Nanobody variants against a phosphoribosyl-ATP pyrophosphatase

The binder, a nanobody, covers a mostly helical surface and a short adjoining loop on phosphoribosyl-ATP pyrophosphatase from Gammaproteobacteria. All structures and effects on binding described here are computed rather than measured.

Target sequence: MSETGLEYLLELQDTIESRRNASTERSYTAQLFAAGSSRIAQKVGEEGVEVAIAAAQGDRPRLKAEAADLLYHLLVLLRSQELSLEDVVTELAQRRR

Starting nanobody: EVQLVESGGGLVKPGGSLRLSCAASGRTFSRLTLAWFRQAPGKEREFVSAISDIGAPYYADSVKGRFTISRDNAKNSLYLQMNSLRAEDTAVYYCAARVHFREYLGDEDFQYWGQGTLVTVSS

A model of the two together, with the target as the first chain:
Amino acid sequence: MSETGLEYLLELQDTIESRRNASTERSYTAQLFAAGSSRIAQKVGEEGVEVAIAAAQGDRPRLKAEAADLLYHLLVLLRSQELSLEDVVTELAQRRR
Amino acid sequence: EVQLVESGGGLVKPGGSLRLSCAASGRTFSRLTLAWFRQAPGKEREFVSAISDIGAPYYADSVKGRFTISRDNAKNSLYLQMNSLRAEDTAVYYCAARVHFREYLGDEDFQYWGQGTLVTVSS
Repeated sequence: MSETGLEYLLELQDTIESRRNASTERSYTAQLFAAGSSRIAQKVGEEGVEVAIAAAQGDRPRLKAEAADLLYHLLVLLRSQELSLEDVVTELAQRRR
Repeated sequence: EVQLVESGGGLVKPGGSLRLSCAASGRTFSRLTLAWFRQAPGKEREFVSAISDIGAPYYADSVKGRFTISRDNAKNSLYLQMNSLRAEDTAVYYCAARVHFREYLGDEDFQYWGQGTLVTVSS
């Protein structure tokens, strides 16, 4: 199993954007955009709590699953605010010293 | 862990109505995407309806307009109101749940399943 899939996050971001105007009858991502950035932000907070719970329990499989959900919702939130993963990486890179 | 128990199945005449319920136990019902599937004798299991954790419903074309899915997070319950029932609706109906994100709702990748409740539509 290849571990060269980190660029998938950029592909996922593109997929998320392509779903912005998709049918809410077929796309959960479209439902999130239709619900609005406040509801998307709530989902980010919820998934963050689940990540913390899984970590506190030492449940590594659950931690992985919840972290994936968090990343997905964070990307949706960023796109809902016209920000990108690249913007976040740039911010982190600026903190190198 | 989530456990699901269906109820409300039975015998009903064509054109009649029936309401299925699914009681969930375990944690975090409000995070679940919930669905109904059905399997008629000799056929593959097929999707009927789903409702996401943010409350939007999905329907198979064959039931759209006749069935209504709903959830009550305070009671940890999922419902399927079935109206204008037809003989082809005869099946075992299963409640299903999943926790984790999927781009499209209605996929079969559901983690938790009930035991099923029989609906028979017959004269």

The target loop runs from T24 to S27 and leads into a helical stretch bearing Y28, Q31 and L32. The site also includes Y72, the basic R19, R39, K43 and R62, and the acidic E47, E50, E66 and D69. Nanobody positions are numbered sequentially, not by an antibody scheme. Each round edits the best design so far, called the parent, and is compared with it.

Round 1. The edits are A to M at position 56, in CDR2, and E to S at position 108, in CDR3. A56 rests on target Q31, while E108 has no lasting contact. The predicted consequence for complex formation is negligible, and the parent stays. M56 still touches only Q31, and S108 remains off the interface.

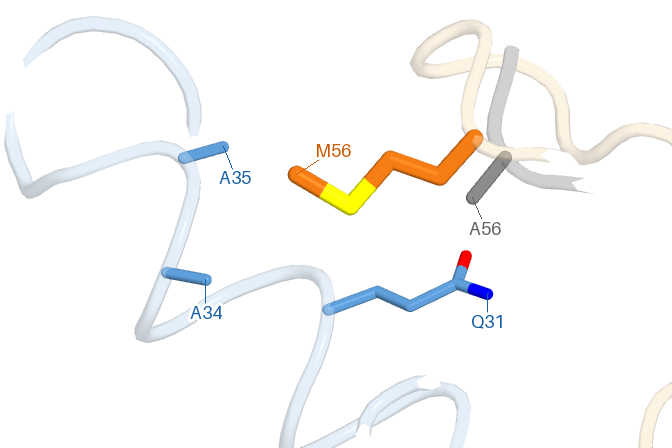
A to M at position 56 beside target Q31, A34 and A35, with the old side chain gray, the new one orange and target residues blue. These views use one predicted model apiece and draw its polar contacts as dashes; the discussion ignores those that don't recur across predictions.

Round 2. H to K at position 100 replaces a CDR3 residue that lies against target A65 and D69 and hydrogen-bonds to the latter. The variant loses predicted affinity and is dropped. K100 keeps the A65 contact and forms salt bridges with target E66 and D69, so complementary charge apparently cannot replace the fit of the ring.

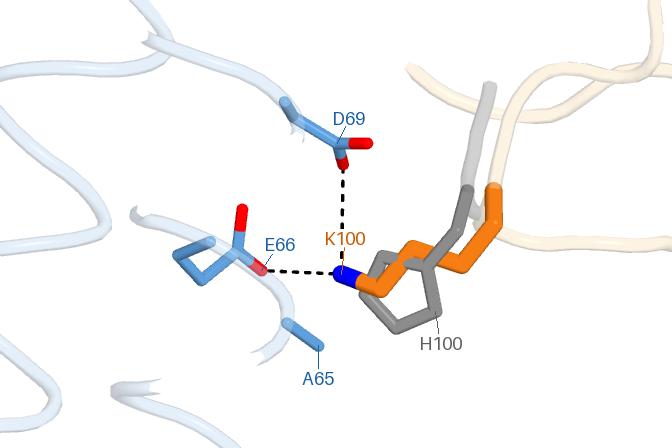
H to K at position 100, with target A65, E66 and D69.

Round 3. Here I to G at position 54 is examined, in CDR2, where isoleucine nestles among target Y28, Q31, L32 and R39. Predicted binding is diminished, and the parent is retained. The variant cannot be placed reliably on the target, but removing the side chain plausibly leaves a hydrophobic gap.

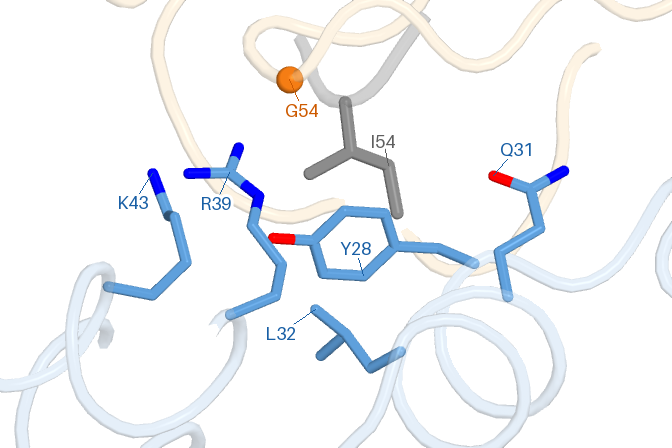
I to G at position 54, with target Y28, Q31, L32 and R39.

Round 4. L to M at position 34, in CDR1, accompanies Y to T at position 58, in CDR2. L34 makes no stable contact, whereas Y58 lies along target E25, R26 and Q31 and hydrogen-bonds to Q31. The edits make little difference to modelled complex formation, and neither is kept. T58 bonds to the backbone of target E25, which may offset the lost ring contacts.

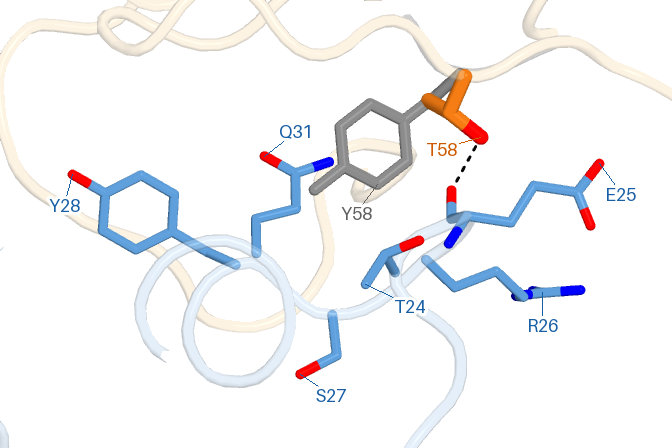
Y to T at position 58, with target T24 through Y28 and Q31.

Round 5. L to M at position 34 is paired with A to M at position 56. Of the old residues, only A56 consistently touches the target, at Q31. Predicted affinity is roughly level with the parent, which stays. M56 now also reaches target T24, to no evident benefit, and M34 does not engage the target.

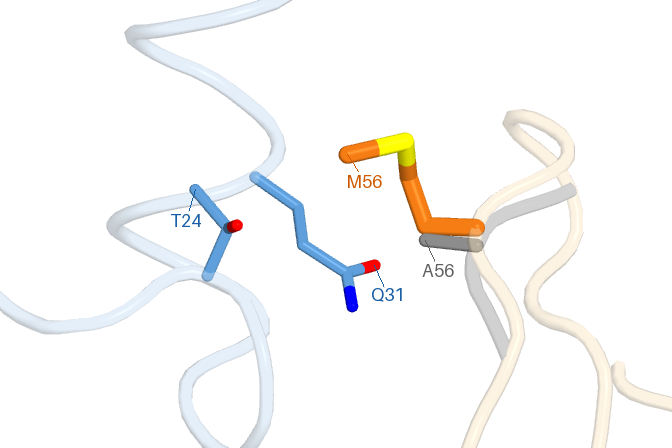
A to M at position 56, with target T24 and Q31.

Round 6. This round examines I to Q at position 54, whose isoleucine contacts target Y28, Q31, L32 and R39. Computed binding is greatly diminished, and the edit is discarded. No dependable pose emerges, though a polar amide probably suits the nonpolar surfaces of Y28 and L32 poorly.

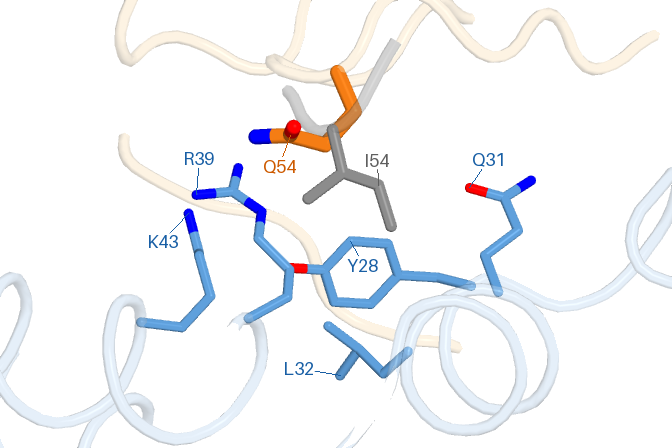
I to Q at position 54, with target Y28, Q31, L32 and R39.

Round 7. Y to T at position 58 joins H to G at position 100. Y58 covers target E25, R26 and Q31, and H100 meets target A65 and D69. The predicted consequence for complex formation is a loss, so the parent stands. T58 touches only E25, G100 merely grazes D69, and binder S52 and D53 stop packing against target Y28. Because T58 is tolerated in round 4, the glycine is the likelier cause, though it is not tested alone.

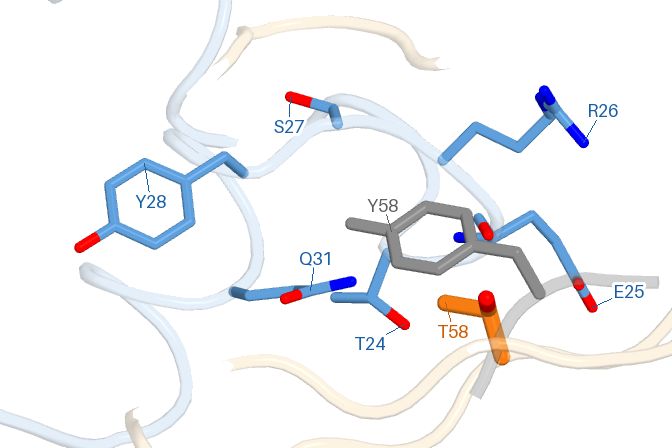
Y to T at position 58, with target E25, R26, Y28 and Q31.

Round 8. The edits are R to K at position 27, in CDR1, and H to Y at position 100. R27 sits near the similarly charged target R62, and H100 contacts target A65 and D69. The variant is near parity in predicted affinity and is not adopted. K27 remains near R62, and Y100 lies against target A65, E66 and D69. Binder E103 loses its backbone bond to target Y28, and binder Y104 leaves target R26. Together with rounds 2 and 7, this suggests that a ring suits position 100.

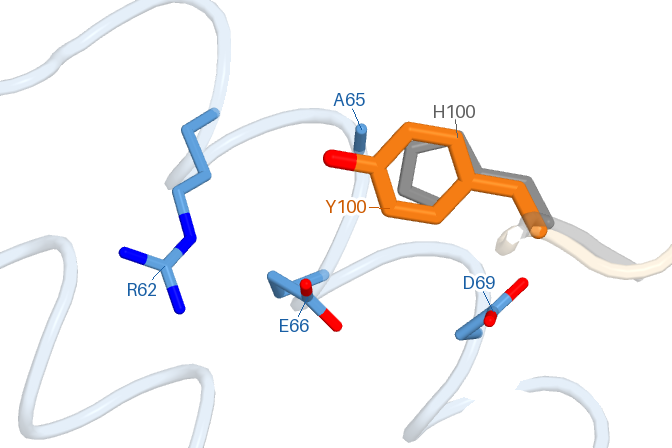
H to Y at position 100, with target R62, A65, E66 and D69.

Round 9. Here F to D at position 101 and L to V at position 105 are examined, both in CDR3. F101 packs against target Y28 and Y72, its backbone bonding to D69, while L105 only brushes target R26 and Q31. Binding is predicted to weaken, and both edits are dropped. The pose is uncertain, but a carboxylate near the acidic D69 is a plausible liability.

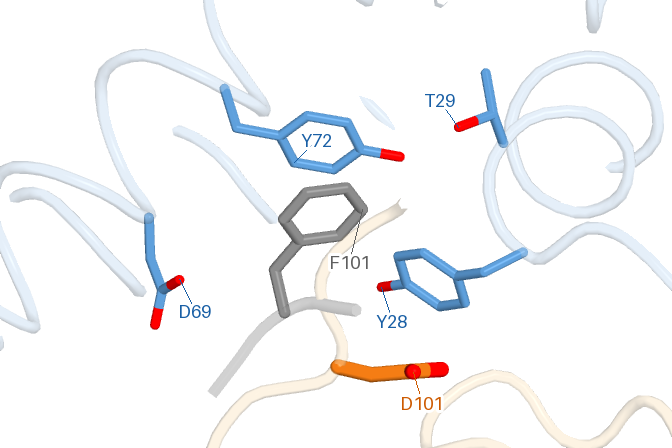
F to D at position 101, with target Y28, T29, D69 and Y72.

Round 10. A to F at position 56 enlarges a side chain that touches only target Q31. The result for modelled complex formation is a gain, and this variant becomes the parent. F56 spans target T24, Q31 and A34. A broad, rigid ring likely covers this junction of loop and helix better than alanine or the flexible methionine.

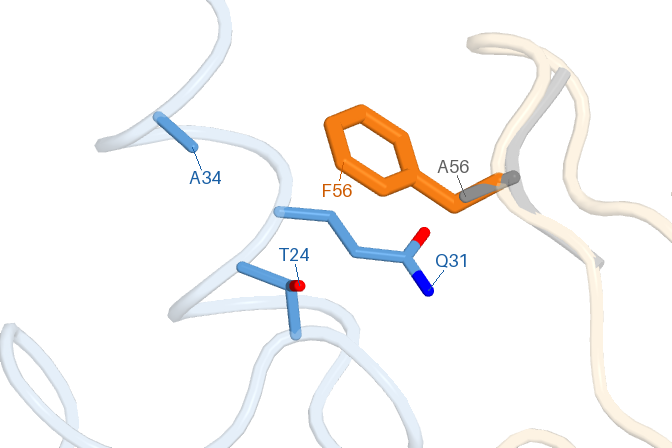
A to F at position 56, with target T24, Q31 and A34.

Round 11. F to D at position 101 is made alone, replacing a ring that contacts target Y28, D69 and Y72. Predicted affinity falls, and the parent stays. D101 retains only Y28, while binder H100 loses target A65 and binder E103 loses target S27. Lost aromatic packing and repulsion from D69 probably unsettle this part of CDR3.

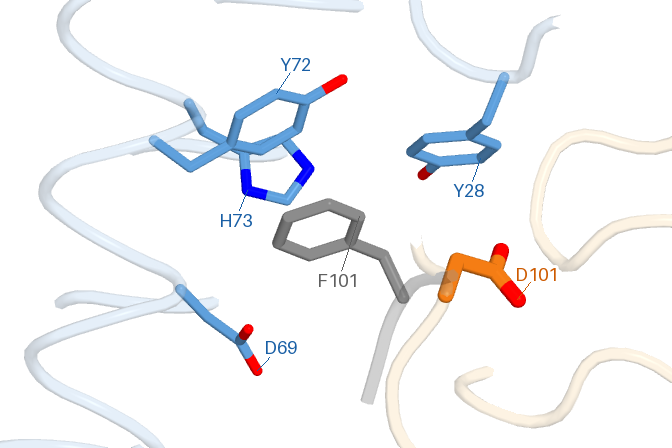
F to D at position 101, with target Y28, D69, Y72 and H73.

Round 12. This round examines F to Y at position 101 with L to F at position 105. F101 contacts target Y28, D69 and Y72, and L105 leans on Y28. Predicted binding is enhanced, and both edits enter the parent. Y101 keeps Y28 and Y72 and bonds to D69 through its backbone, while F105 covers target R26 as well as Y28. Wider aromatic packing may explain the gain, but the contributions are not separated.

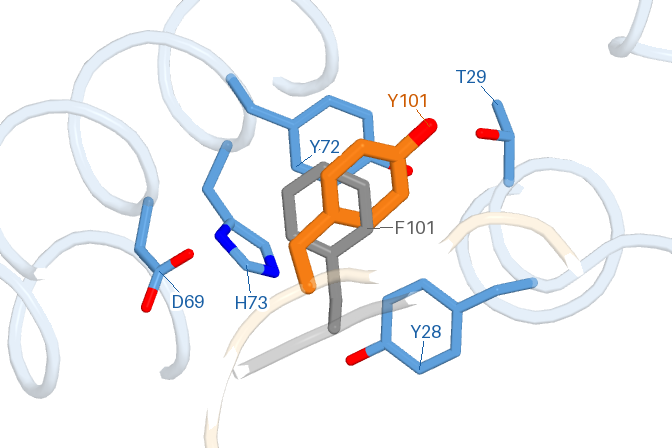
F to Y at position 101, with target Y28, T29, D69 and Y72.

Round 13. Y to S at position 58 comes with Q to D at position 111, in CDR3. Y58 lies on target E25 and R26, and Q111 has no persistent contact. The computed consequence for complex formation is a gain, and both edits are carried forward. S58 touches E25 and bonds to its backbone, and the backbone of binder Y59 also bonds to E25, although binder D53 loses a backbone bond to target R39. A small side chain may let CDR2 settle against the target loop. D111 stays off the interface, but an indirect contribution cannot be excluded.

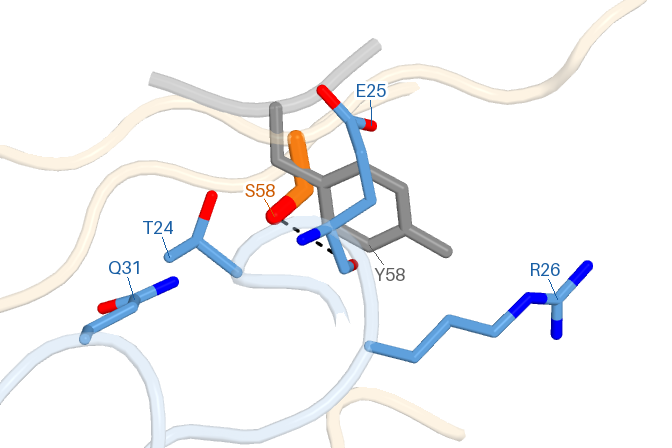
Y to S at position 58, with target T24, E25, R26 and Q31.

Round 14. I to Q at position 54 is combined with R to F at position 98, in CDR3. I54 contacts target Y28, Q31, L32, R39 and K43, whereas R98 just skims Y28. The variant shows a large loss of predicted affinity and is discarded. Q54 hydrogen-bonds to R39 but gives up Q31 and K43, and F98 has no stable contact. Binder F56 loses target A35, and binder S58 and Y59 lose their bonds to target E25. Round 6 suggests that the glutamine could account for much of the loss.

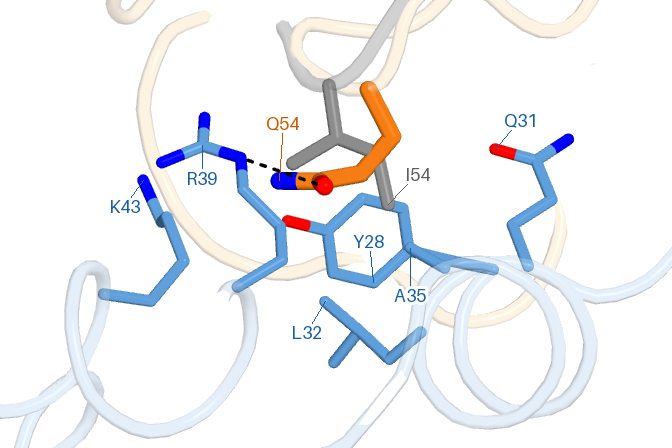
I to Q at position 54, with target Y28, L32, A35, R39 and K43.

Round 15. Here I to P at position 54 and Y to V at position 101 are examined. I54 sits among target Y28, Q31, L32, R39 and K43, and Y101 against target Y28 and Y72. Expected binding is sharply diminished, so the parent stands. P54 loses Q31 and L32, and binder D53 leaves Y28 and approaches the acidic target E46. V101 keeps the tyrosine's partners, which hints at distortion of CDR2 by proline, although neither edit is isolated.

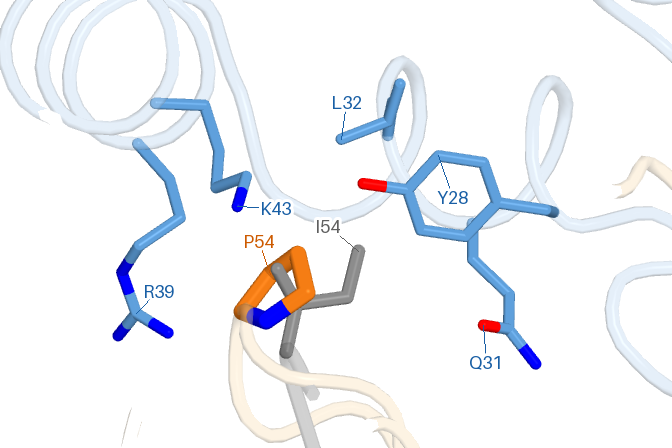
I to P at position 54, with target Y28, Q31, L32, R39 and K43.

Round 16. The edits are R to N at position 31, in CDR1, and R to W at position 98. R31 forms salt bridges with target E47, E50 and E66, while R98 scarcely reaches target Y28. The predicted consequence for complex formation is a large loss, and neither is kept. N31 offers only a hydrogen bond to E50, W98 makes no lasting contact, and binder S58 and Y59 again lose their bonds to target E25. The missing salt bridges are a likely cause, but replacing R98 may also matter.

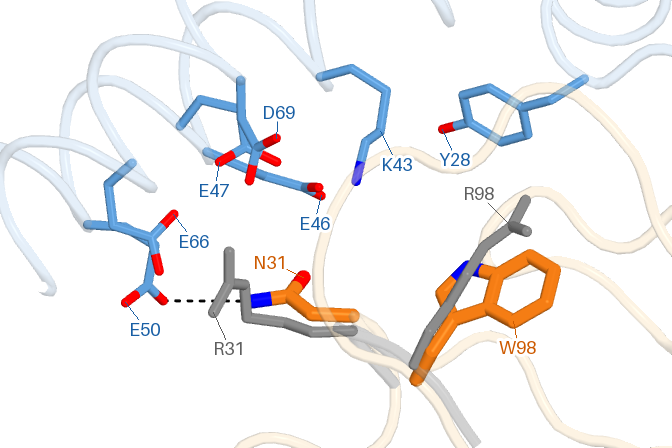
R to N at position 31 and R to W at position 98, with target Y28, E47, E50 and E66.

Round 17. F to M at position 56 is paired with Y to F at position 101. F56 covers target T24, Q31, A34 and A35, and Y101 meets target Y28 and Y72. Predicted affinity drops, and the parent is retained. M56 loses T24, whereas F101 preserves the tyrosine's contacts. Among other shifts, binder I54 loses target Y28 and binder R27 loses a salt bridge to target E66. The result fits a preference for a ring at position 56, though the hydroxyl of Y101 may also contribute.

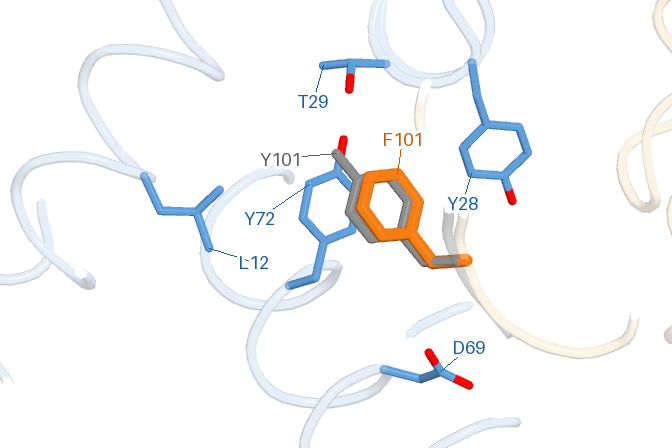
Y to F at position 101, with target Y28, T29, D69 and Y72.

The best design is the variant from round 13, which is predicted to bind far better than the start. It carries F56, S58, Y101, F105 and D111, and its interface is modelled with confidence.

Final nanobody: EVQLVESGGGLVKPGGSLRLSCAASGRTFSRLTLAWFRQAPGKEREFVSAISDIGFPSYADSVKGRFTISRDNAKNSLYLQMNSLRAEDTAVYYCAARVHYREYFGDEDFDYWGQGTLVTVSS

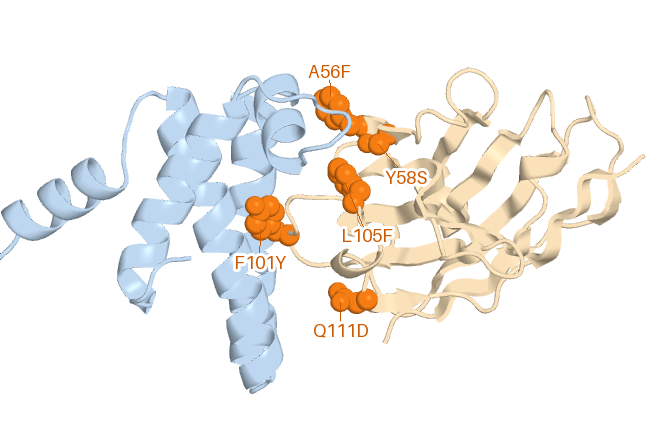
The final complex, with the target pale blue, the binder pale orange and side chains that differ from the start as orange spheres.

The predictions favor a binder that surrounds target Y28 with hydrophobic and aromatic side chains: isoleucine at position 54 and rings at 101 and, less certainly, 105. They also favor phenylalanine at 56 across target T24, Q31 and A34, and histidine or tyrosine at 100 against target A65 and D69. Paired edits support arginine at 31, facing the target's glutamates, and serine at 58, beside the backbone of target E25. Binder D53 and E103 form salt bridges with target K43 and R19, respectively, but are never varied. The substitutions to avoid, on these predictions, are glycine, glutamine and probably proline at 54, aspartate at 101, and lysine or probably glycine at 100.